# Designing a minibinder against histidinol-phosphatase

The target is histidinol-phosphatase from Actinomycetes, an enzyme of histidine biosynthesis, and the sequence used may represent just one domain. The site spans several strands with neighboring loops and short helical stretches.

Target sequence: MTGTSPDLAFAHYLADVADTIALRHFSTAGTAWHAKSDGSPVSIADEQIECALRTAIQHERPGDSVLGEEFGSLGHGQRRWIIEALDGTASFLAGEPEWSTLIALEEAGTVALGLATAPALRRRWWAARGTGAGHMPQNPRPHLPSE

Starting binder, a helical chain of 74 residues: MKKFSFKTRAFGILETIAKEKLLRKKFKEEIKKKKGKSEDVIKEYQRIDKKRAKNLIDKLDKLFEKIKKKEEKQ

Modelled complex:
Amino acid sequence: MTGTSPDLAFAHYLADVADTIALRHFSTAGTAWHAKSDGSPVSIADEQIECALRTAIQHERPGDSVLGEEFGSLGHGQRRWIIEALDGTASFLAGEPEWSTLIALEEAGTVALGLATAPALRRRWWAARGTGAGHMPQNPRPHLPSE
Amino acid sequence: MKKFSFKTRAFGILETIAKEKLLRKKFKEEIKKKKGKSEDVIKEYQRIDKKRAKNLIDKLDKLFEKIKKKEEKQ
Repeated sequence: MTGTSPDLAFAHYLADVADTIALRHFSTAGTAWHAKSDGSPVSIADEQIECALRTAIQHERPGDSVLGEEFGSLGHGQRRWIIEALDGTASFLAGEPEWSTLIALEEAGTVALGLATAPALRRRWWAARGTGAGHMPQNPRPHLPSE
Repeated sequence: MKKFSFKTRAFGILETIAKEKLLRKKFKEEIKKKKGKSEDVIKEYQRIDKKRAKNLIDKLDKLFEKIKKKEEKQ
């Protein structure tokens, strides 16, 4: 397939889910934060994105495991999704646009794909093994349907 | 040539994700050690976090600009 692989297409779907949640919470006036159990700052959006991405992976890829910042590991497959729900939480909380969601897939001990999405900057970068690499489309993918 | 372009992009994104997770683990450990001084630790964490996030975006832009220029010359 010369186009997008199923895994890369799914990664773009996860990125779209994350962007929708992040933009719903993002405000140039800032947003609420709270401390995690370890005392580090976190936003409500950070937790909701991680939860939504874990749920989507569990539903659409039940054999894959998920590694995230907020909730640790879930599942025990040869295929592992690695999620950073919000990189740049301090920018997000301050209403500044330099934040992103980071997504990777590790397959059989090697990295199969990576994606970074920065919706406040209208930017996205990705690369996948055996598929083309790309970066931000000026016309983003169709909006996710609401559930 | 095209193999080089793929590998450079894929490793760049993946290296960035791995480095960010390691840095976040280190900051969490520092916050834990300084529990009684959380306001100063939080401010310093936020300052460093903003710089890291901006640097990630700049690095990705520069990486993909290099790849784009090589593809245009071919």

All structures and binding effects here are computed rather than measured, and would need experiments to confirm them. Each candidate makes replacements in the binder and is compared with the baseline, the best design so far.

## 1. Position 52

Tyrosine in place of Arg52 ranks worse. The arginine, on the binder's second helix, forms a salt bridge with target Asp87. Neutral tyrosine cannot supply that charge, which may explain why no reliable pose emerges.

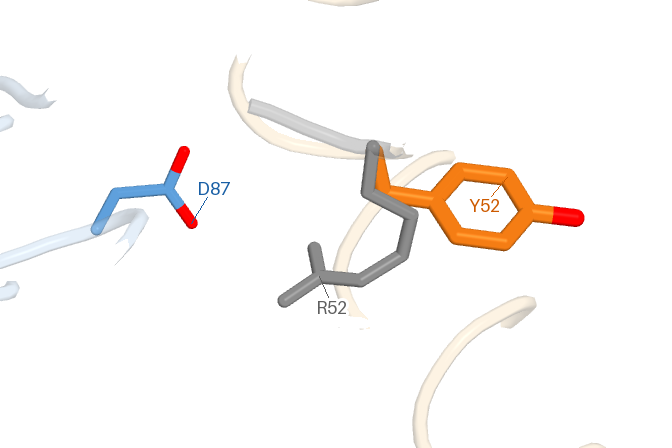
Tyrosine in place of Arg52 near Asp87, with the old side chain gray, the new one orange and target residues blue. These views use one predicted model apiece and draw its polar contacts as dashes; a bond that most other predictions lack is treated as absent in the text.

## 2. Positions 46 and 50

With isoleucines in place of Gln46 and Lys50, predicted affinity decreases. Both original residues, on the second helix, rest against target Ala90, and Lys50 also contacts Ser91 and pairs with Glu96. Losing that charge pair could matter, but the pose is uncertain and the replacements cannot be judged separately.

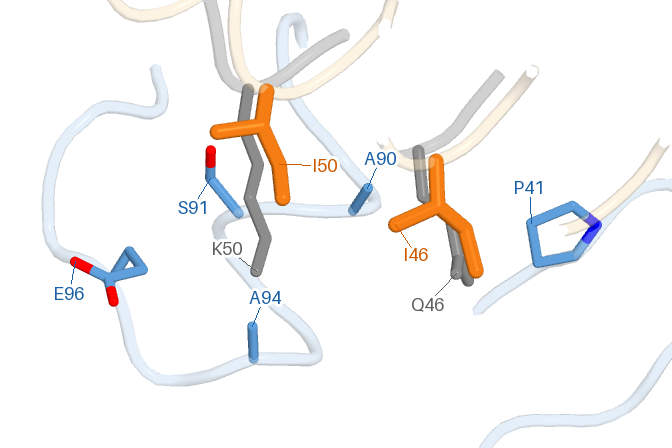
Isoleucines in place of Gln46 and Lys50, with target Ala90, Ser91 and Glu96.

## 3. Positions 14 and 45

Isoleucine in place of Leu14, with glutamine in place of Tyr45, is computed to be unfavorable. Leu14, on the first helix, lies against target Val111, while Tyr45 has no consistent partner. Isoleucine branches nearer the backbone and may fit less well, though no dependable pose shows which change matters.

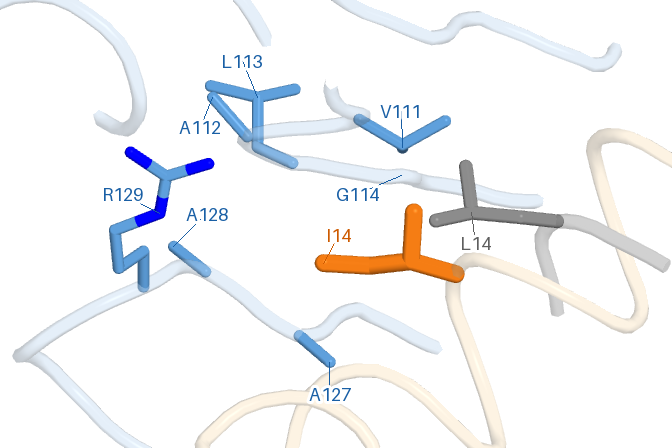
Isoleucine in place of Leu14, with target Val111, Leu113 and Ala127.

## 4. Positions 24 and 53

Glutamine in place of Arg24 and histidine in place of Ala53 are together predicted to weaken binding. Arg24 forms salt bridges with target Glu84 and Asp87 and hydrogen-bonds to the Leu86 backbone. Ala53 only grazes target Asp87, Gly88 and Glu98. Lost charge or added bulk could each account for the unsettled pose.

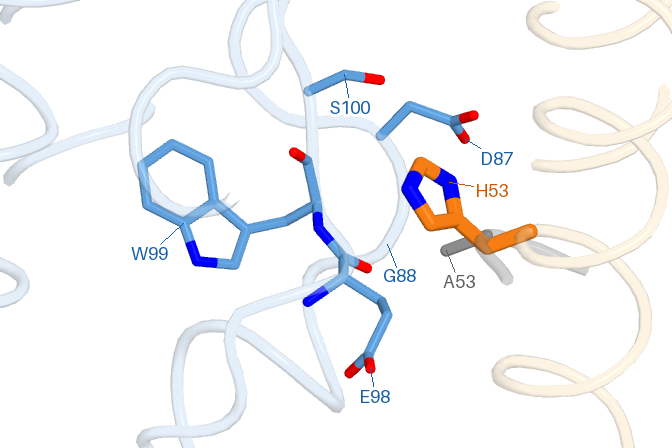
Histidine in place of Ala53, with target Asp87, Gly88 and Glu98.

## 5. Position 46

For leucine in place of Gln46, the predicted effect is positive. Both side chains pack against target Ala90, whose methyl group plausibly prefers a nonpolar neighbor. Elsewhere, binder Ile17 gains contact with target Ile103, and binder Ile67 with Ala133 and Gly134. Binder Lys50 leaves target Ser91, and binder Asp61 loses a hydrogen bond to Trp125. This candidate becomes the baseline.

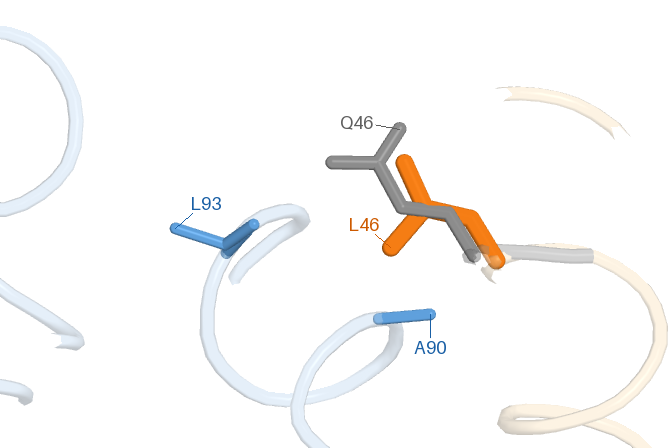
Leucine in place of Gln46, with target Ala90 and Leu93.

## 6. Positions 10 and 72

Glycine in place of Ala10, with phenylalanine in place of Glu72, ranks far worse. Ala10 nestles against target Val111, Leu113 and Ala127, whereas glycine only brushes Gly114 and Ala127. Position 72 has no stable target contact either way. Lost packing and a more flexible first helix are plausible causes, although neither replacement is tested alone.

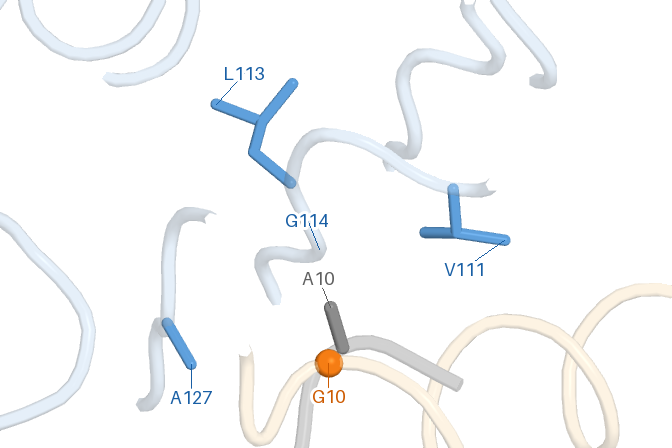
Glycine in place of Ala10, with target Val111, Leu113, Gly114 and Ala127.

## 7. Position 61

Predicted affinity decreases sharply with serine in place of Asp61. The aspartate, on the second helix, forms a salt bridge with target Arg123. Serine is shorter and uncharged, and the lack of a reliable pose suggests that this pairing helps anchor the binder.

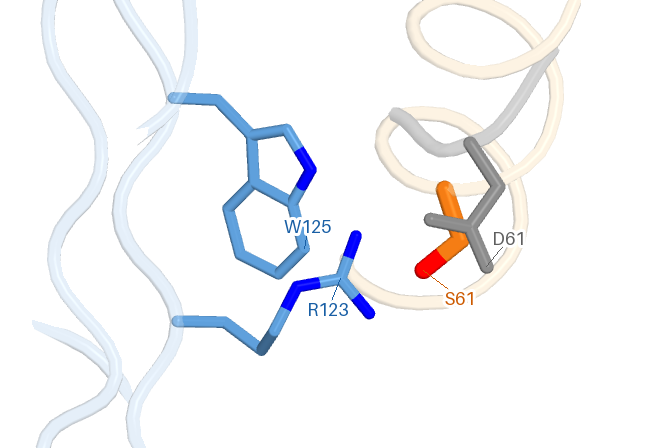
Serine in place of Asp61, with target Arg123 and Trp125.

## 8. Position 71

Arginine in place of Glu71 is predicted to weaken binding. The glutamate, on the third helix, hydrogen-bonds to target His135, while arginine finds no lasting partner. Binder Leu14 also loses target Ala104, and binder Ile67 loses Ala133 and Gly134. The contacts do not establish which loss matters.

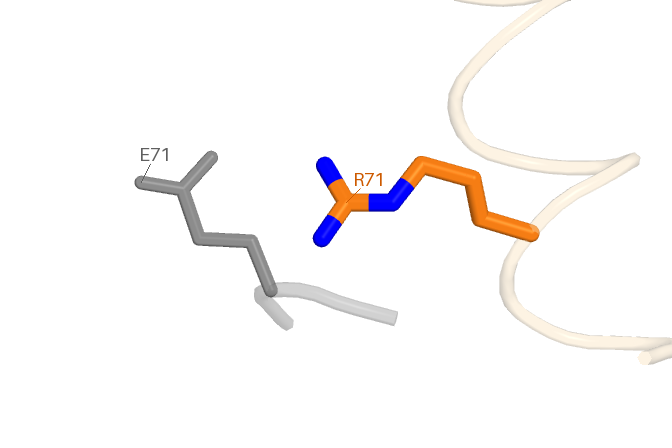
Arginine in place of Glu71, with the old binder overlaid on the new pose and no target residue close enough to draw.

## 9. Positions 7 and 61

Leucine in place of Lys7, with asparagine in place of Asp61, has a strongly negative predicted effect. Lys7 makes only glancing contact with target Val111. Asparagine keeps the size of Asp61 but lacks its charge for target Arg123. The uncertain pose echoes candidate 7, though the leucine may contribute.

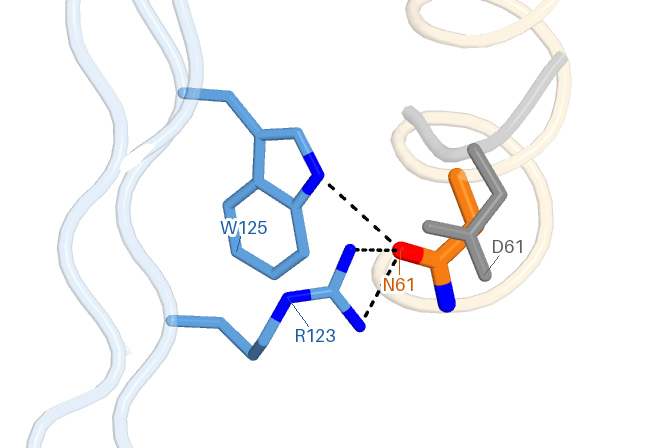
Asparagine in place of Asp61, with target Arg123 and Trp125.

## 10. Position 64

Valine in place of Phe64 is computed to be highly unfavorable. The ring, on the second helix, spreads across target Trp125, Trp126, Ala133 and Gly134. Valine is probably too small to cover this patch, and no convincing pose results.

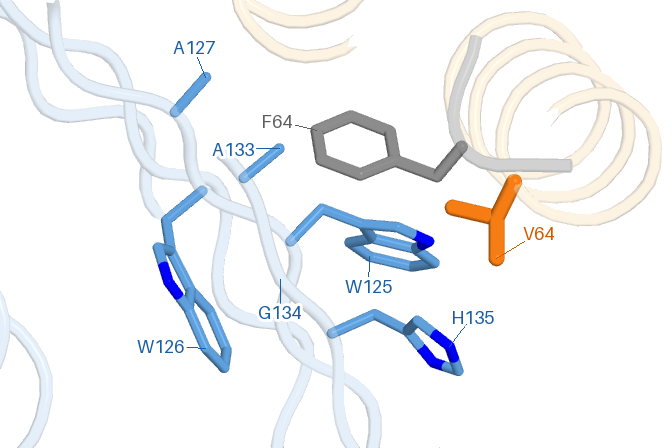
Valine in place of Phe64, with target Trp125, Trp126, Ala133 and Gly134.

## 11. Positions 49 and 61

The candidate with glutamine in place of Asp49 and alanine in place of Asp61 ranks much worse. Asp49 hydrogen-bonds to the backbone of target Thr89 and Ala90, a geometry that longer glutamine may not reproduce. Alanine cannot form a salt bridge with target Arg123. Either change could underlie the unreliable pose.

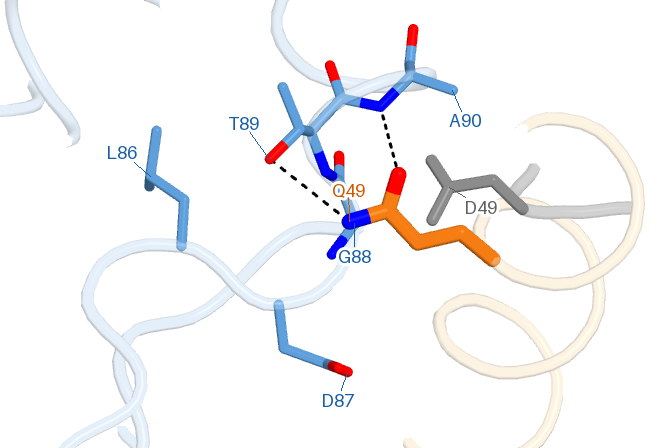
Glutamine in place of Asp49, with target Gly88, Thr89 and Ala90.

## 12. Position 24

Serine in place of Arg24 is predicted to weaken binding greatly. In this baseline, the arginine reaches from the first helix to pair with target Glu69 and Glu84 and hydrogen-bond to the Leu86 backbone. The pose becomes uncertain, probably because serine, like the earlier glutamine, offers these acids no positive charge.

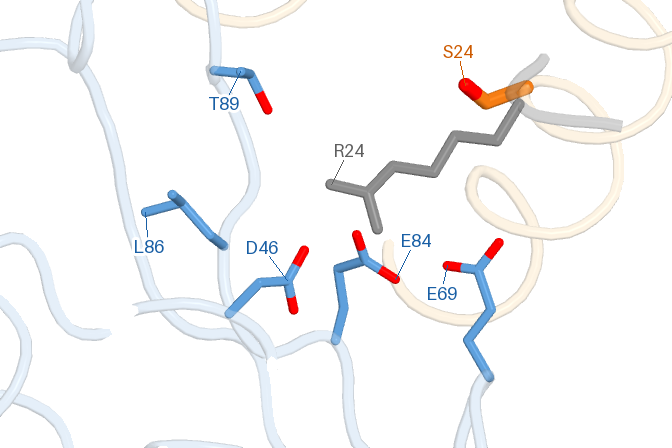
Serine in place of Arg24, overlaid on the earlier design's pose, with target Glu69, Glu84 and Leu86.

## 13. Position 14

With arginine in place of Leu14, predicted affinity decreases steeply. Leucine sits against target Ile82, Ala104 and Val111. A long, charged side chain likely fits this nonpolar patch poorly, and the candidate has no dependable pose.

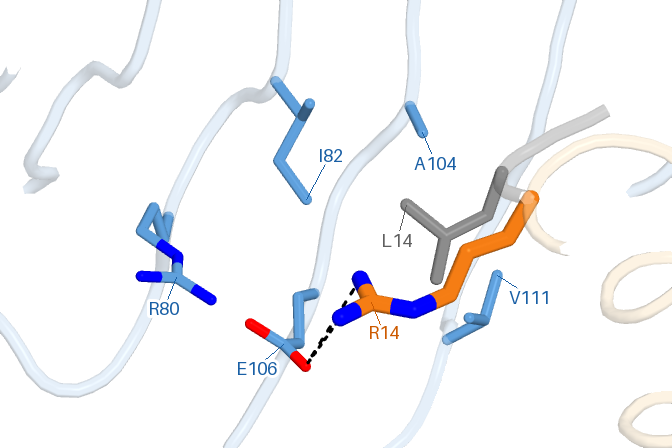
Arginine in place of Leu14, with target Ile82, Ala104 and Val111.

## 14. Positions 50 and 56

Leucine in place of Lys50, with methionine in place of Leu56, is computed to be very unfavorable. Lys50 pairs with target Glu96, and Leu56 packs against target Leu102. As in candidate 2, removing the lysine accompanies an uncertain pose, but the more flexible methionine could also be responsible.

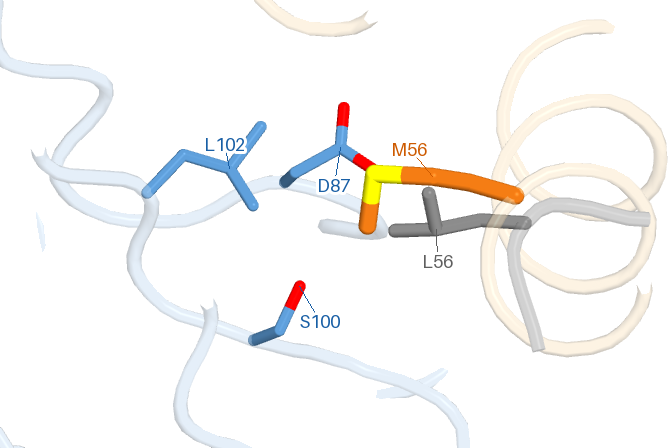
Methionine in place of Leu56, with target Asp87, Ser100 and Leu102.

## 15. Positions 9 and 60

The predicted effect of lysine in place of Arg9 and tyrosine in place of Leu60 is strongly negative. Arg9 rests on target Ala133, while lysine merely skims Ala127. Tyrosine keeps the leucine's contact with target Trp125 and adds Ala116. Burying its hydroxyl might be costly, but the contacts do not clearly explain so large a drop.

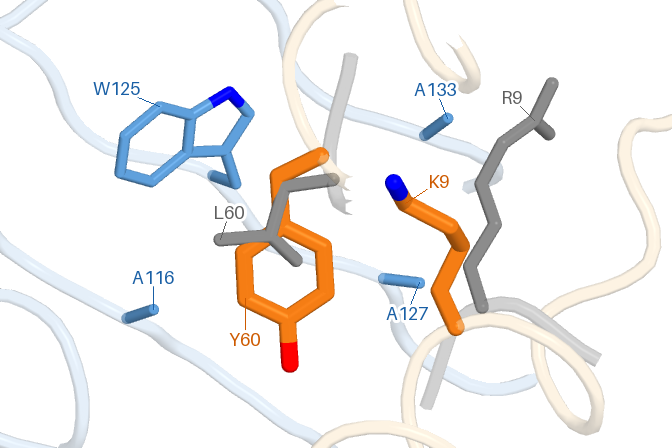
Tyrosine in place of Leu60 and lysine in place of Arg9, with target Ala116, Trp125, Ala127 and Ala133.

## 16. Position 71

Tryptophan in place of Glu71 ranks far worse. The glutamate's hydrogen bond to target His135 is at stake again, and the large ring may be hard to accommodate. Without a trustworthy pose, the cause remains unclear.

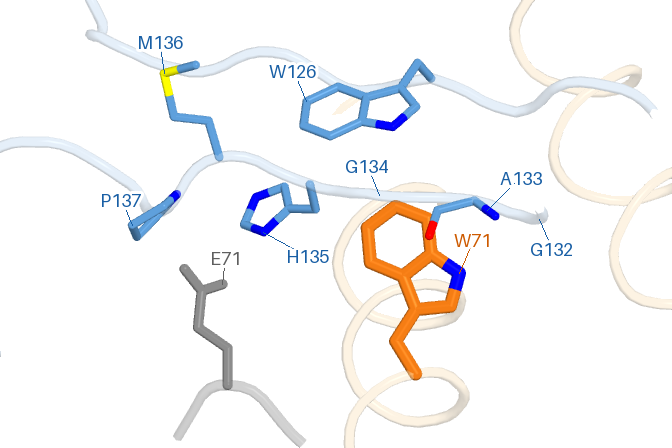
Tryptophan in place of Glu71, overlaid on the earlier design's pose, with target Trp126, Gly134 and His135.

## 17. Positions 20 and 71

With lysines in place of Glu20 and Glu71, predicted affinity increases greatly. Glu20, on the first helix, sits near the like charges of target Glu84 and Asp87. Lys20 keeps the packing against Glu84, forms a salt bridge with Asp87 and hydrogen-bonds to the target's Leu86 backbone.

Lys71 has no regular partner, so the hydrogen bond to target His135 appears dispensable here. Turning repulsion into attraction at position 20 is the likelier explanation, though neither replacement is isolated. Both enter the baseline.

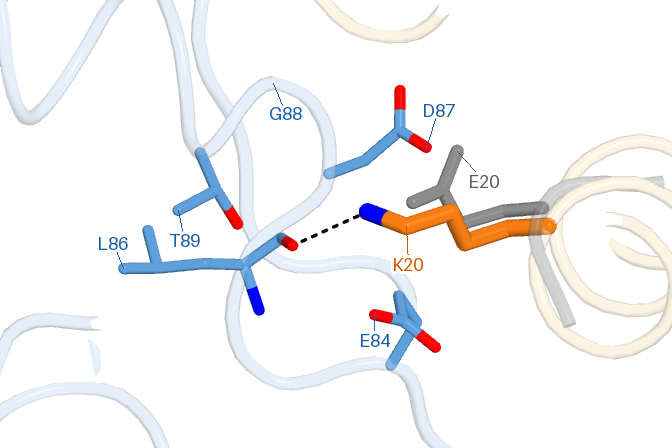
Lysine in place of Glu20, with target Glu84, Leu86 and Asp87.

## 18. Position 21

Isoleucine in place of Lys21 is predicted to weaken binding considerably. The lysine hydrogen-bonds to the backbone of target Ile83, whereas isoleucine packs against Ile82, Glu84 and Leu102. The pose shifts, and binder Phe6 loses target Ala112, Ala128 and Arg129. The new packing apparently cannot compensate.

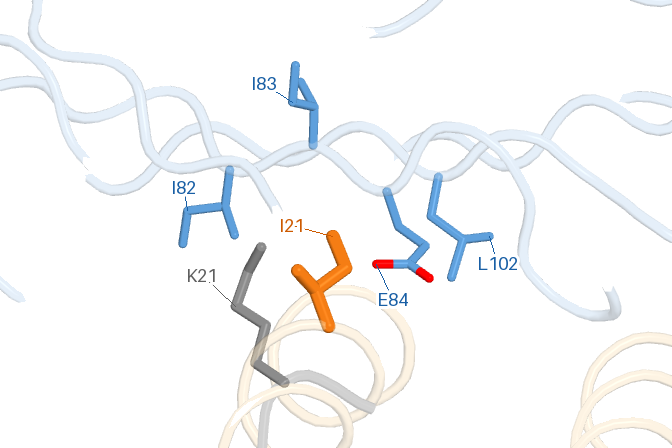
Isoleucine in place of Lys21, with the old binder overlaid on the new pose and target Ile82, Ile83, Glu84 and Leu102.

## 19. Positions 10 and 42

Lysine in place of Ala10, with valine in place of Ile42, ranks much worse. Lysine keeps none of the alanine's packing with target Val111, Leu113 and Ala127, while position 42 stays marginal, near target Gly39. The binder shifts, and its Phe6 loses the same contacts as in candidate 18. Lysine may be too large for this spot, although valine's share is unknown.

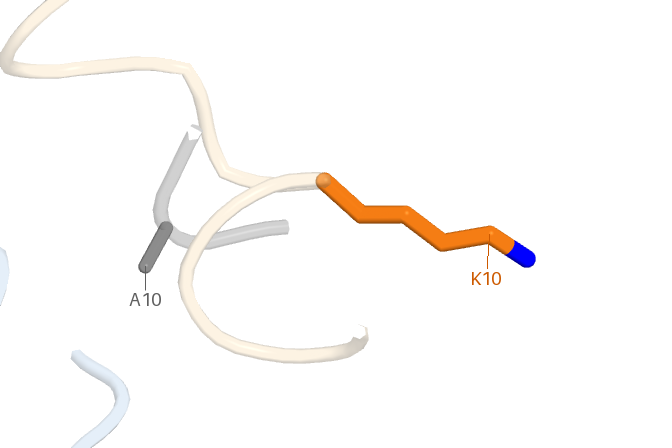
Lysine in place of Ala10, with the old binder overlaid on the new pose and no target residue close enough to draw.

## The final design

Candidate 17 is the best overall, ranking far better than the start, with a confidently predicted interface. It carries leucine in place of Gln46 and lysines in place of Glu20 and Glu71.

Final sequence: MKKFSFKTRAFGILETIAKKKLLRKKFKEEIKKKKGKSEDVIKEYLRIDKKRAKNLIDKLDKLFEKIKKKKEKQ

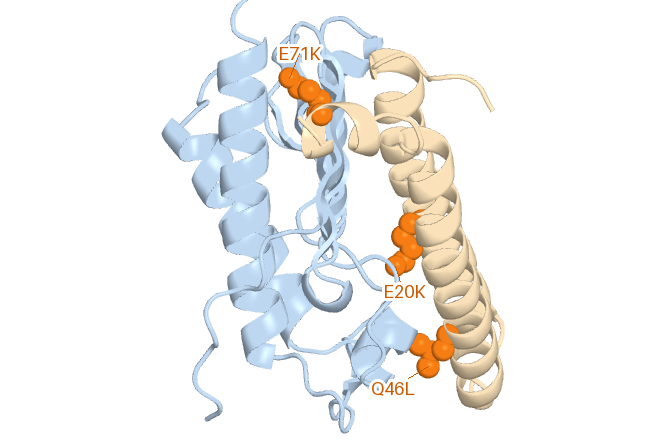
The whole final complex, with the target pale blue, the binder pale orange and side chains that differ from the start as orange spheres.

## What the target wants

The predictions favor positive binder residues facing the target's acids: Lys20 and Arg52 at Asp87, Arg24 at Glu69 and Glu84, and probably Lys50 at Glu96. Target Arg123 calls for a negative partner, supplied by Asp61. Binder Lys21 and Asp49 add hydrogen bonds to the target backbone.

At the nonpolar contacts, the predictions favor well-matched sizes: probably small Ala10, leucine at positions 14 and 46, and the broad Phe64 ring against target Trp125 and Trp126. They argue against neutralizing the salt bridges, putting charge at position 14, shrinking Phe64 or trading the Lys21 hydrogen bond for nonpolar packing. Arginine and tryptophan at position 71 are also disfavored, and an acid at position 20 is probably best avoided.